An arginine-rich surface with an exposed tryptophan poses a double problem: a binder has to accommodate a good deal of positive charge while also covering greasy surface, both the indole ring and the long stems of the arginines themselves. That is the site here, on a bacterial DUF2493 domain-containing protein, and the binder is a helical miniprotein of 76 residues.

The target sequence is: MRTIVAGSRTINDPEIISEAIRQSGFQITELVSGGARGVDRLGEAWARRNGVPIRVFRADWKRYGRGAGVLRNTQMAEYADALVAVWDGESRGTLDMIQKARKLGLKVFVFRVEGEL

The starting binder is: QKYSAATFAEVEETLLRRAEESGERHALREAREMYAALREYFSAREAAEMLEFAKEQGMTFEQLYDMIHQMADERR

Predicted complex (target, then binder):
């Protein structure tokens, strides 16, 4: 599956991303990333270590302003088949990604973490 | 305004004020991370313009953090 790996910017432990992917049970054929710090980049690092192709969707802040991140999340949800979300329970950008993926019928796995890791 | 010069002291003050206003758990650390990225890759004028743009667009602290780091990465 083309799989979005997205989550909170505060998560910096690569083993948490590996465990979240393992617990999802998803066979990832392409890693879809929003290019942000935290989970997005740890997901990209996971894909490089595992020989999985990476597709990055970047926000166009200059064109779309504060809506750029939300538009990028929509673009990812329309492209991908699944989402692995690694979420601190507080990130609103991660919540938006989860809500969009569910609305568009993607397979969704949410790995909840407590606070800073 | 053409009569004021941007400084990194003013950039840092703006980021710290945004962090306090956000109420987010790690906001002070994240403000320092944004400051370091701005200082490394942008002039004080460019950094001030980015912060003013974010204010004009009504960006949240999380959106500001994401924008700054994406733009810094584009300069690497």
């Amino acid at each position: 599956m083309r799989t979005i790996v997205a989550g909170s910017r505060t998560i910096n432990d690569p083993e948490i991303i590996s465990e979240a992917i393992r617990q999802s049970g998803f066979q990832i054929t392409e890693l879809v990333s929003g290019g942000a710090r935290g989970v997005d980049r740890l997901g990209e690092a996971w894909a490089r270590r595992n020989g999985v192709p990476i597709r990055v969707f970047r926000a166009d802040w200059k064109r779309y302003g504060r809506g750029a991140g939300v538009l990028r999340n929509t673009q990812m949800a329309e492209y991908a088949d699944a989402l692995v979300a690694v979420w601190d329970g507080e990130s609103r950008g991660t919540l938006d990604m989860i809500q969009k993926a569910r609305k568009l019928g993607l397979k969704v796995f949410v790995f909840r973490v407590e606070g800073e890791l | 305004q053409k009569y004021s010069a941007a400084t990194f002291a003013e950039v840092e003050e703006t980021l710290l004020r945004r962090a306090e206003e956000s109420g987010e758990r790690h906001a002070l650390r994240e403000a320092r991370e944004m400051y370091a990225a701005l200082r490394e890759y942008f002039s004080a004028r460019e950094a001030a313009e980015m912060l003013e743009f974010a204010k004009e667009q009504g960006m949240t602290f999380e959106q500001l953090y994401d924008m700054i780091h994406q733009m810094a990465d584009e300069r690497r």

Structures and outcomes alike are computed, with a model's assessment of the interface standing in for an assay. Each step makes one or two swaps in the baseline, the best binder so far, which at first is the starting design.

We begin with Q57T/R76Y. Binder Q57, in helix 3, rests against target G65, while R76, at the binder's tail, has no lasting partner. The variant looks like a worse binder than the baseline in the prediction, and it cannot be placed reliably on the target. A short, branched threonine may fail to reach G65, but the tail swap could also be responsible.

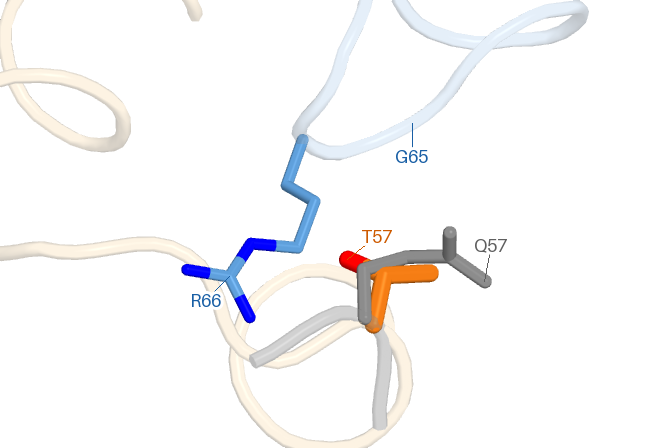
Q57T beside target G65 and R66, with the old side chain gray, the new one orange and target residues blue. Dashes in these pictures mark polar contacts in a single prediction; only those that persist from model to model count as bonds in the text.

E33K reverses a charge in binder helix 2, at a glutamate with no steady target contact. Interaction is predicted to be disfavoured, and the binding mode becomes uncertain. No lost contact explains this, though added positive charge is plausibly unwelcome near so many arginines.

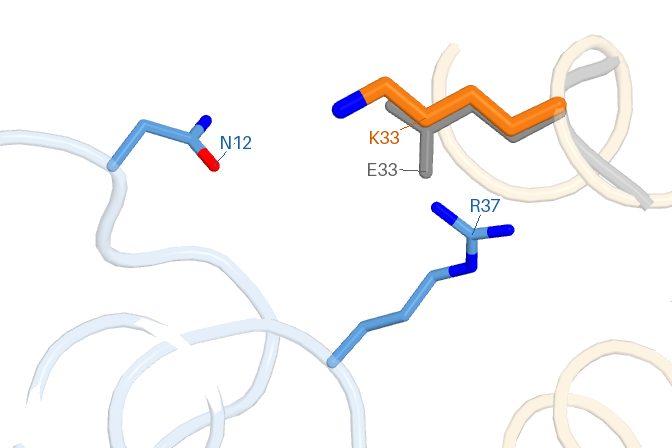
E33K with target N12 and R37.

E30K/F53I alters both the helix 2 glutamate that forms a salt bridge with target R9 and the helix 3 phenylalanine that lies against target W61. Predicted binding is severely impaired, with no dependable pose. Lysine should repel R9 and isoleucine lacks a flat face for the indole, but their effects cannot be separated.

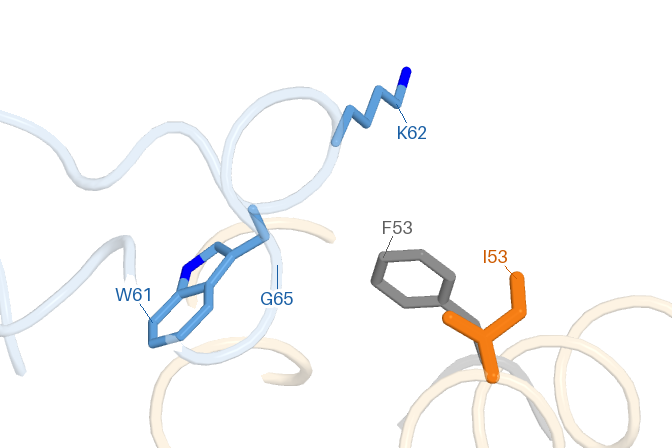
F53I with target W61, K62 and G65.

E30R/E33M removes two acids from helix 2, the partner of target R9 and its unengaged neighbour. The variant looks like a far worse binder to the model, which finds no convincing placement. Both variants with a base at position 30 fare badly, which suggests repulsion from R9, although neither swap comes alone.

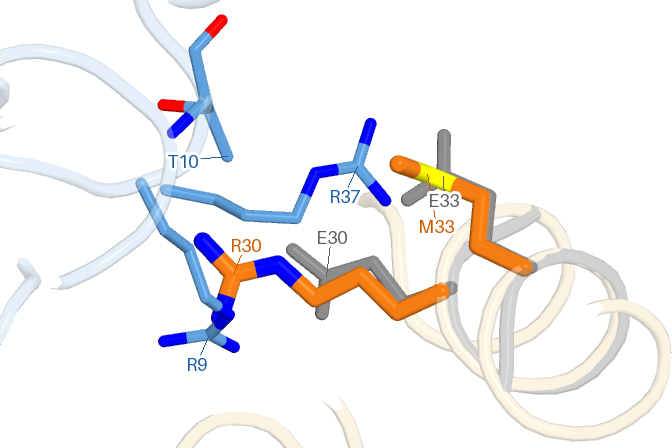
E30R/E33M laid onto the baseline pose, with target R9, T10 and R37.

In R25S/D66I, the binder's loop residue R25 starts out paired with target E90, while D66, in helix 4, pairs with target R72 and touches W61. Interaction is expected to be strongly disfavoured, and the complex is left undefined. Neither replacement can form a salt bridge, and either loss might account for the drop.

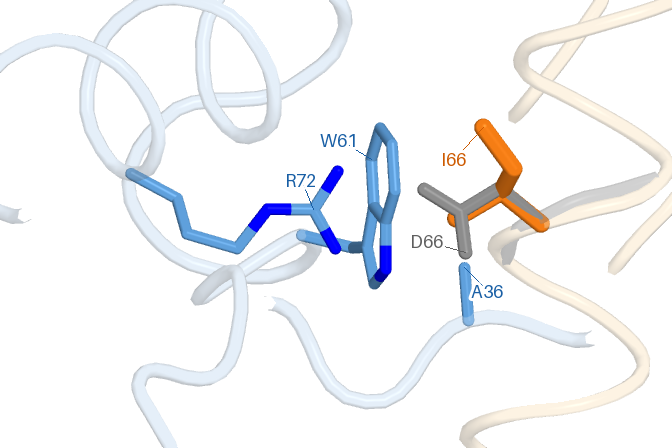
D66I laid onto the baseline pose, with target A36, W61 and R72.

M67S shortens a helix 4 methionine that leans on target W61. Modelled binding is impaired. Serine still touches the tryptophan and binder Q70 now packs against it, but binder F53 slips from W61 to target K62. A small hydroxyl side chain probably covers the ring less well than methionine.

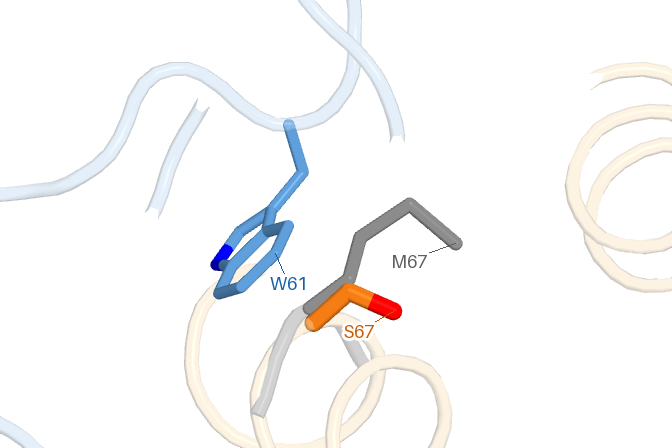
M67S with target W61.

E24V replaces a binder loop glutamate that also forms a salt bridge with target R9. The prediction is of a far worse binder, with no trustworthy pose. This swap comes alone, so position 24 itself matters. The lost charge pair is the likely reason, though a branched valine might also distort the loop.

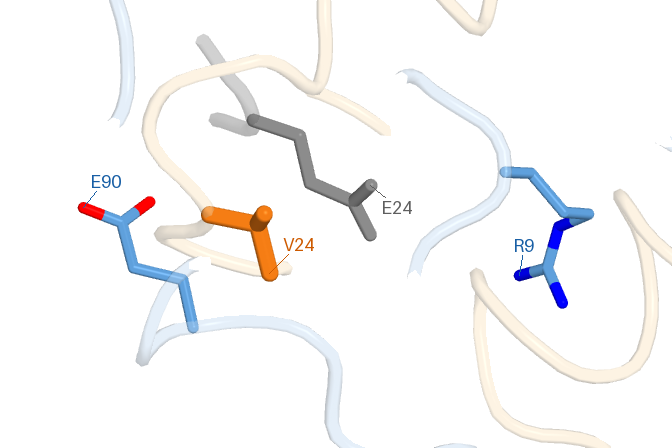
E24V with target R9 and E90.

Y65Q exchanges a helix 4 tyrosine that lies against target R9 and R37. Interaction is computed to be disfavoured. Glutamine touches R9 and hydrogen bonds to it but gives up R37. The surroundings shift too: among other changes, binder D73 gains a salt bridge to target R58, while binder H26, E30 and Q63 lose their packing against target T10, R9 and W61, respectively. The cost may lie in that wider rearrangement.

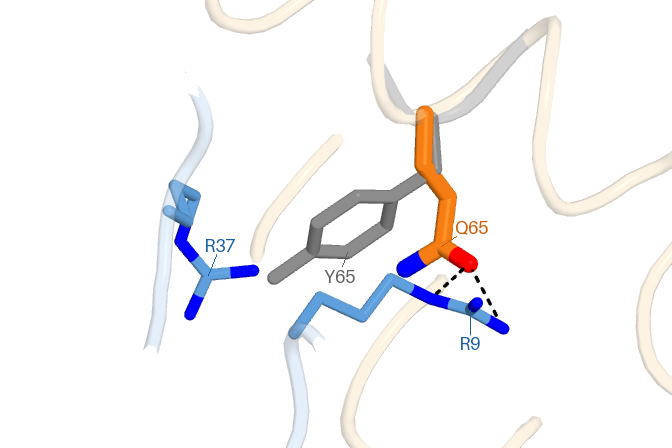
Y65Q with target R9 and R37.

F53H puts an imidazole in place of the phenyl ring on target W61. Binding-wise, the variant is predicted to be impaired, and its position on the target is unresolved. Aromaticity alone seems insufficient, perhaps because histidine is smaller and more polar.

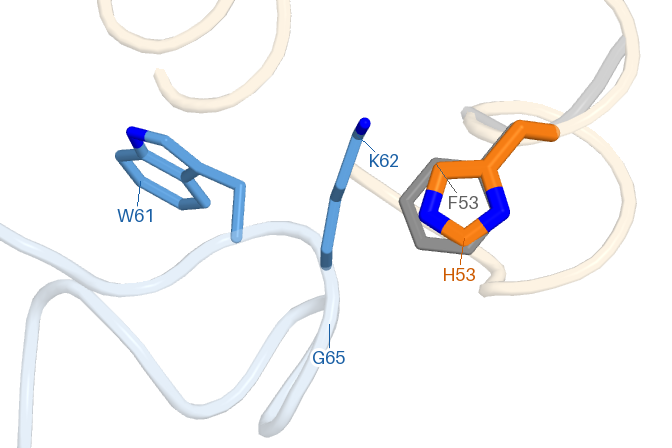
F53H with target W61, K62 and G65.

Q70I changes a helix 4 glutamine that hydrogen bonds to target W61 and to the backbone of A59. The variant looks like a far worse binder in the calculation, and no reliable complex emerges. An amide can both donate and accept hydrogen bonds, whereas the isoleucine side chain does neither, so those target groups are probably left unsatisfied.

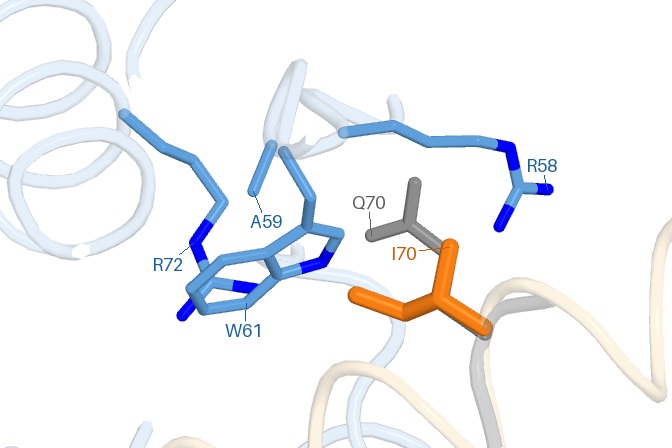
Q70I laid onto the baseline pose, with target R58, A59, W61 and R72.

Q63M changes another helix 4 glutamine, which touches target W61 and hydrogen bonds to the backbone of R66. Interaction is predicted to be strongly favoured, and this becomes the baseline. Methionine packs against both W61 and R66, and the backbone of binder G58 gains a hydrogen bond to R66. A flexible nonpolar chain seems to suit the space between indole and arginine, perhaps steadying R66 for that new bond.

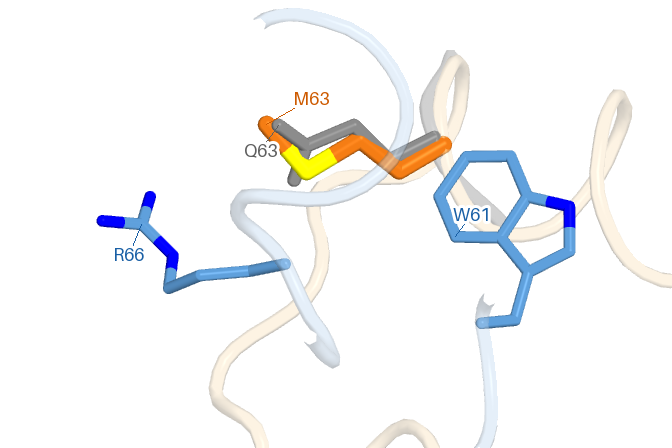
Q63M with target W61 and R66.

F53L revisits the phenylalanine, which in this baseline contacts target W61 and K62. Predicted binding is impaired. Leucine only grazes W61. Taken with the histidine result, this suggests that the position needs both the reach and the nonpolar face of a phenyl ring.

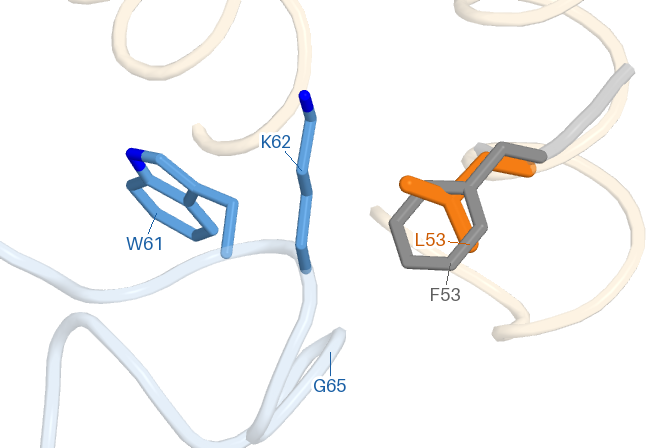
F53L with target W61, K62 and G65.

Y65N puts a short amide where tyrosine meets target R9 and R37. The variant looks like neither a better nor a worse binder in the model, so the baseline keeps its tyrosine. Asparagine retains only the R9 contact. The ring thus appears dispensable in this background. Why glutamine fared worse is unclear, though it entered a different baseline and disturbed other contacts.

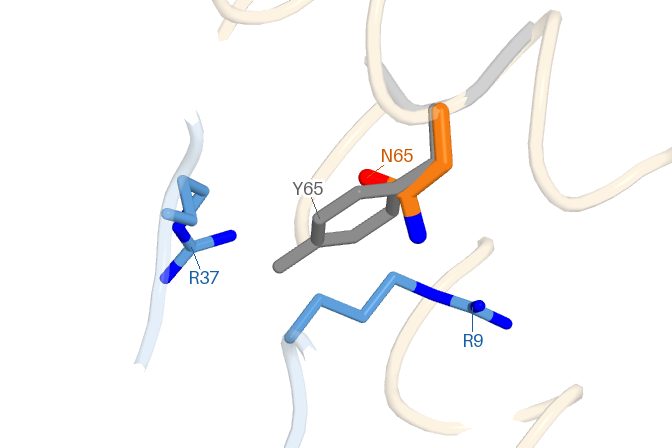
Y65N with target R9 and R37.

Q57N trims one methylene from the glutamine resting on target G65. Interaction is expected to be disfavoured. Asparagine merely brushes target G65 and R66. Since the amide is preserved, length is the likely issue, which would also fit the earlier threonine variant.

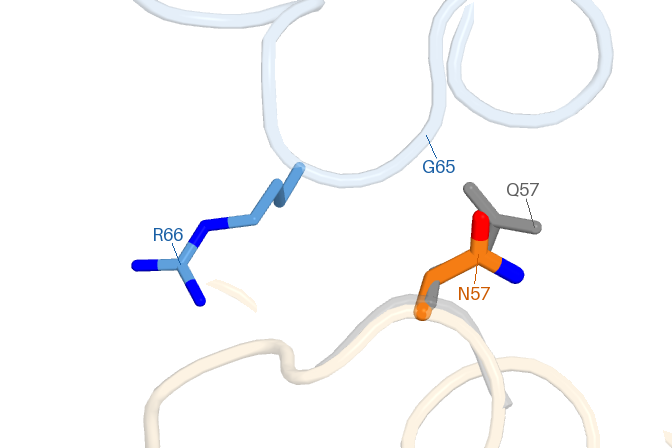
Q57N with target G65 and R66.

R17K/M63E combines a conservative swap in helix 1, where there is no steady target contact, with an acid in place of the methionine on target W61 and R66. Computed binding is severely impaired. K17 remains unengaged, while E63 keeps the packing, forms a salt bridge with R66 and hydrogen bonds to the backbone of target G67. These contacts do not explain the result. Stripping water from a carboxylate beside the indole may cost more than they repay, although R17K cannot be excluded.

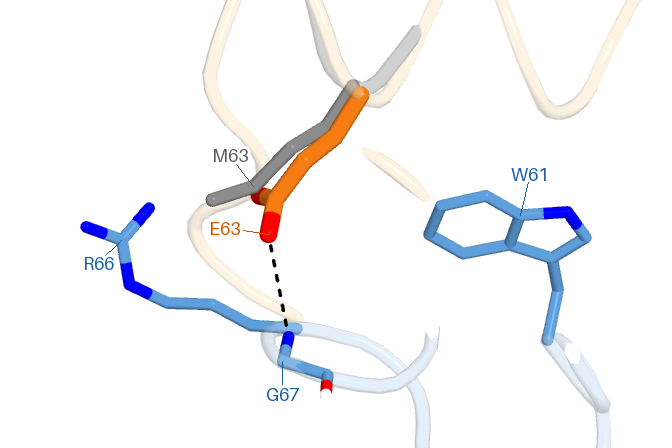
M63E with target W61, R66 and G67.

M71Y/D73Y introduces two tyrosines late in helix 4, where M71 touches target K62 and D73 forms a salt bridge with target R41. The variant looks like a better binder in the prediction, and both swaps join the baseline. Y71 lies against target W61, Y73 lies against R41, and the backbone of binder H69 gains a hydrogen bond to R41. Extra cover for the indole or the arginine could explain the gain, but neither swap is tested alone.

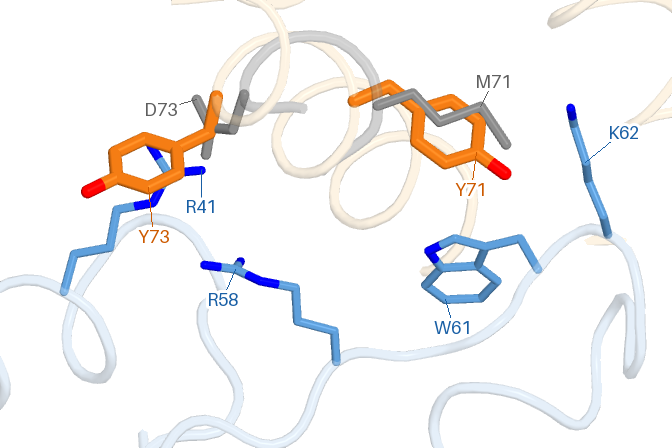
M71Y/D73Y with target R41, R58, W61 and K62.

E62Y replaces a helix 4 glutamate that pairs with target R9 and hydrogen bonds to target S91 and the backbone of R92 and G93. Interaction is predicted to be disfavoured. Tyrosine packs against R9 and G93 but makes none of those polar bonds, and binder M63 loses touch with target W61. New contacts elsewhere, including a salt bridge from binder E33 to target R37, do not compensate. This niche appears shaped for a carboxylate.

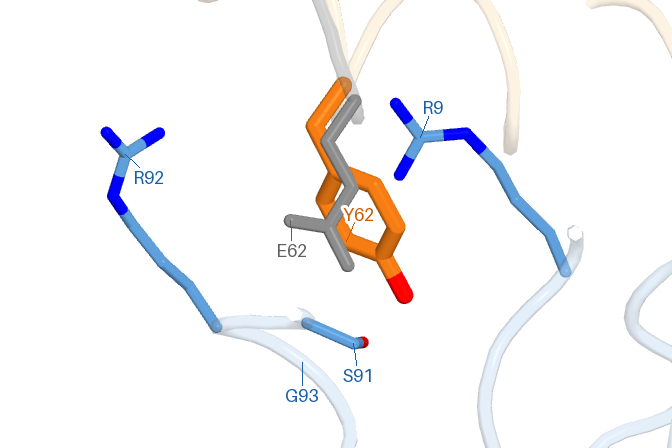
E62Y with target R9, S91, R92 and G93.

H69F changes a helix 4 histidine that packs against and hydrogen bonds to target R37, while its backbone bonds to target R41. Modelled binding is improved, and the swap is carried forward. Phenylalanine keeps the R37 packing without either hydrogen bond, and binder M63 no longer touches target W61. Meanwhile R37 gains a salt bridge from binder E33 and a hydrogen bond from binder Y65. The ring plausibly supports the arginine while leaving its charged tip to other partners.

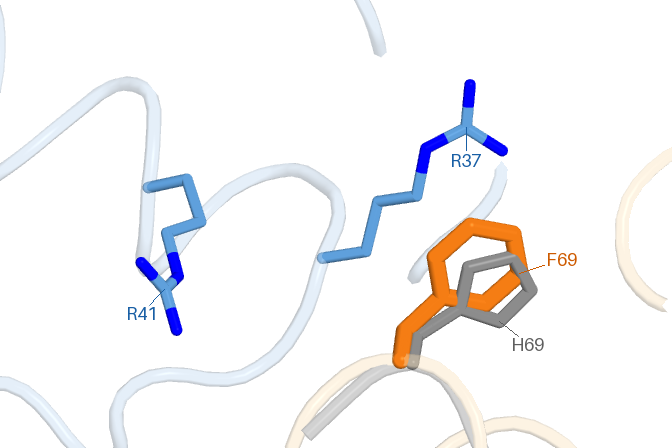
H69F with target R37 and R41.

F53W/E62N enlarges the ring against target W61 and K62 and puts a shorter, neutral amide in place of the glutamate that engages target R9, S91, R92 and G93. The variant looks like a far worse binder to the model, which cannot settle on a pose. Losing the carboxylate is a reasonable suspect given E62Y, but the bulkier tryptophan may also crowd the interface.

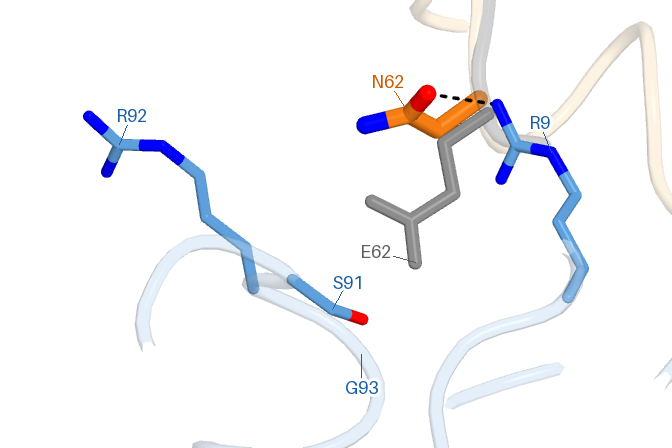
E62N with target R9, S91, R92 and G93.

The best design overall carries Q63M/H69F/M71Y/D73Y. Its interface is modelled with confidence, and it is predicted to bind far better than the start.

Its sequence is: QKYSAATFAEVEETLLRRAEESGERHALREAREMYAALREYFSAREAAEMLEFAKEQGMTFEMLYDMIFQYAYERR

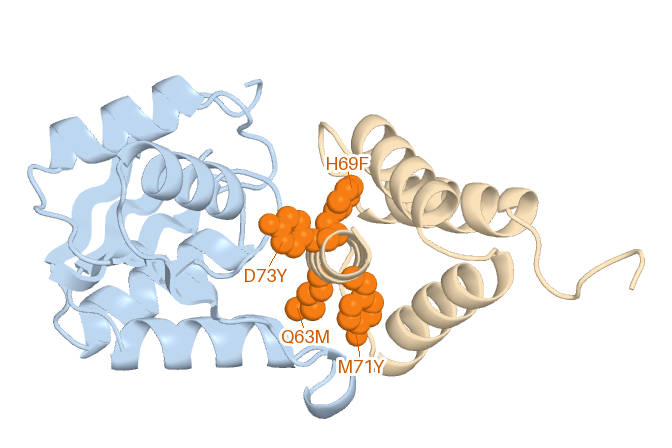
The whole final complex, with the target pale blue, the binder pale orange and the side chains that differ from the start as orange spheres.

The predictions favour a binder that meets this target mainly through helix 4, with acids in specific places. Binder E24, E30 and E62 surround target R9, with E62 also bonding to the target's S91 to G93 segment. Binder D66 pairs with target R72, E33 with target R37, and R25 with target E90. Single swaps support the acids at 24, 33 and 62, whereas the evidence for positions 25, 30 and 66 comes from paired swaps.

Around target W61 and its loop, they favour nonpolar side chains with enough reach: phenylalanine at binder position 53 and methionine at 63 and 67. Glutamine suits 57 for its length and 70 for its hydrogen bonds. Phenylalanine is preferred at 69 against target R37, as is the tyrosine pair at 71 and 73 against target W61 and R41, while position 65 can tolerate asparagine. They argue against positive charge at 30 or 33, smaller side chains around the tryptophan, and hydrophobic replacements for the polar anchors at 24, 62 and 70. An acid at 63 is probably best avoided too, even with a target arginine within reach.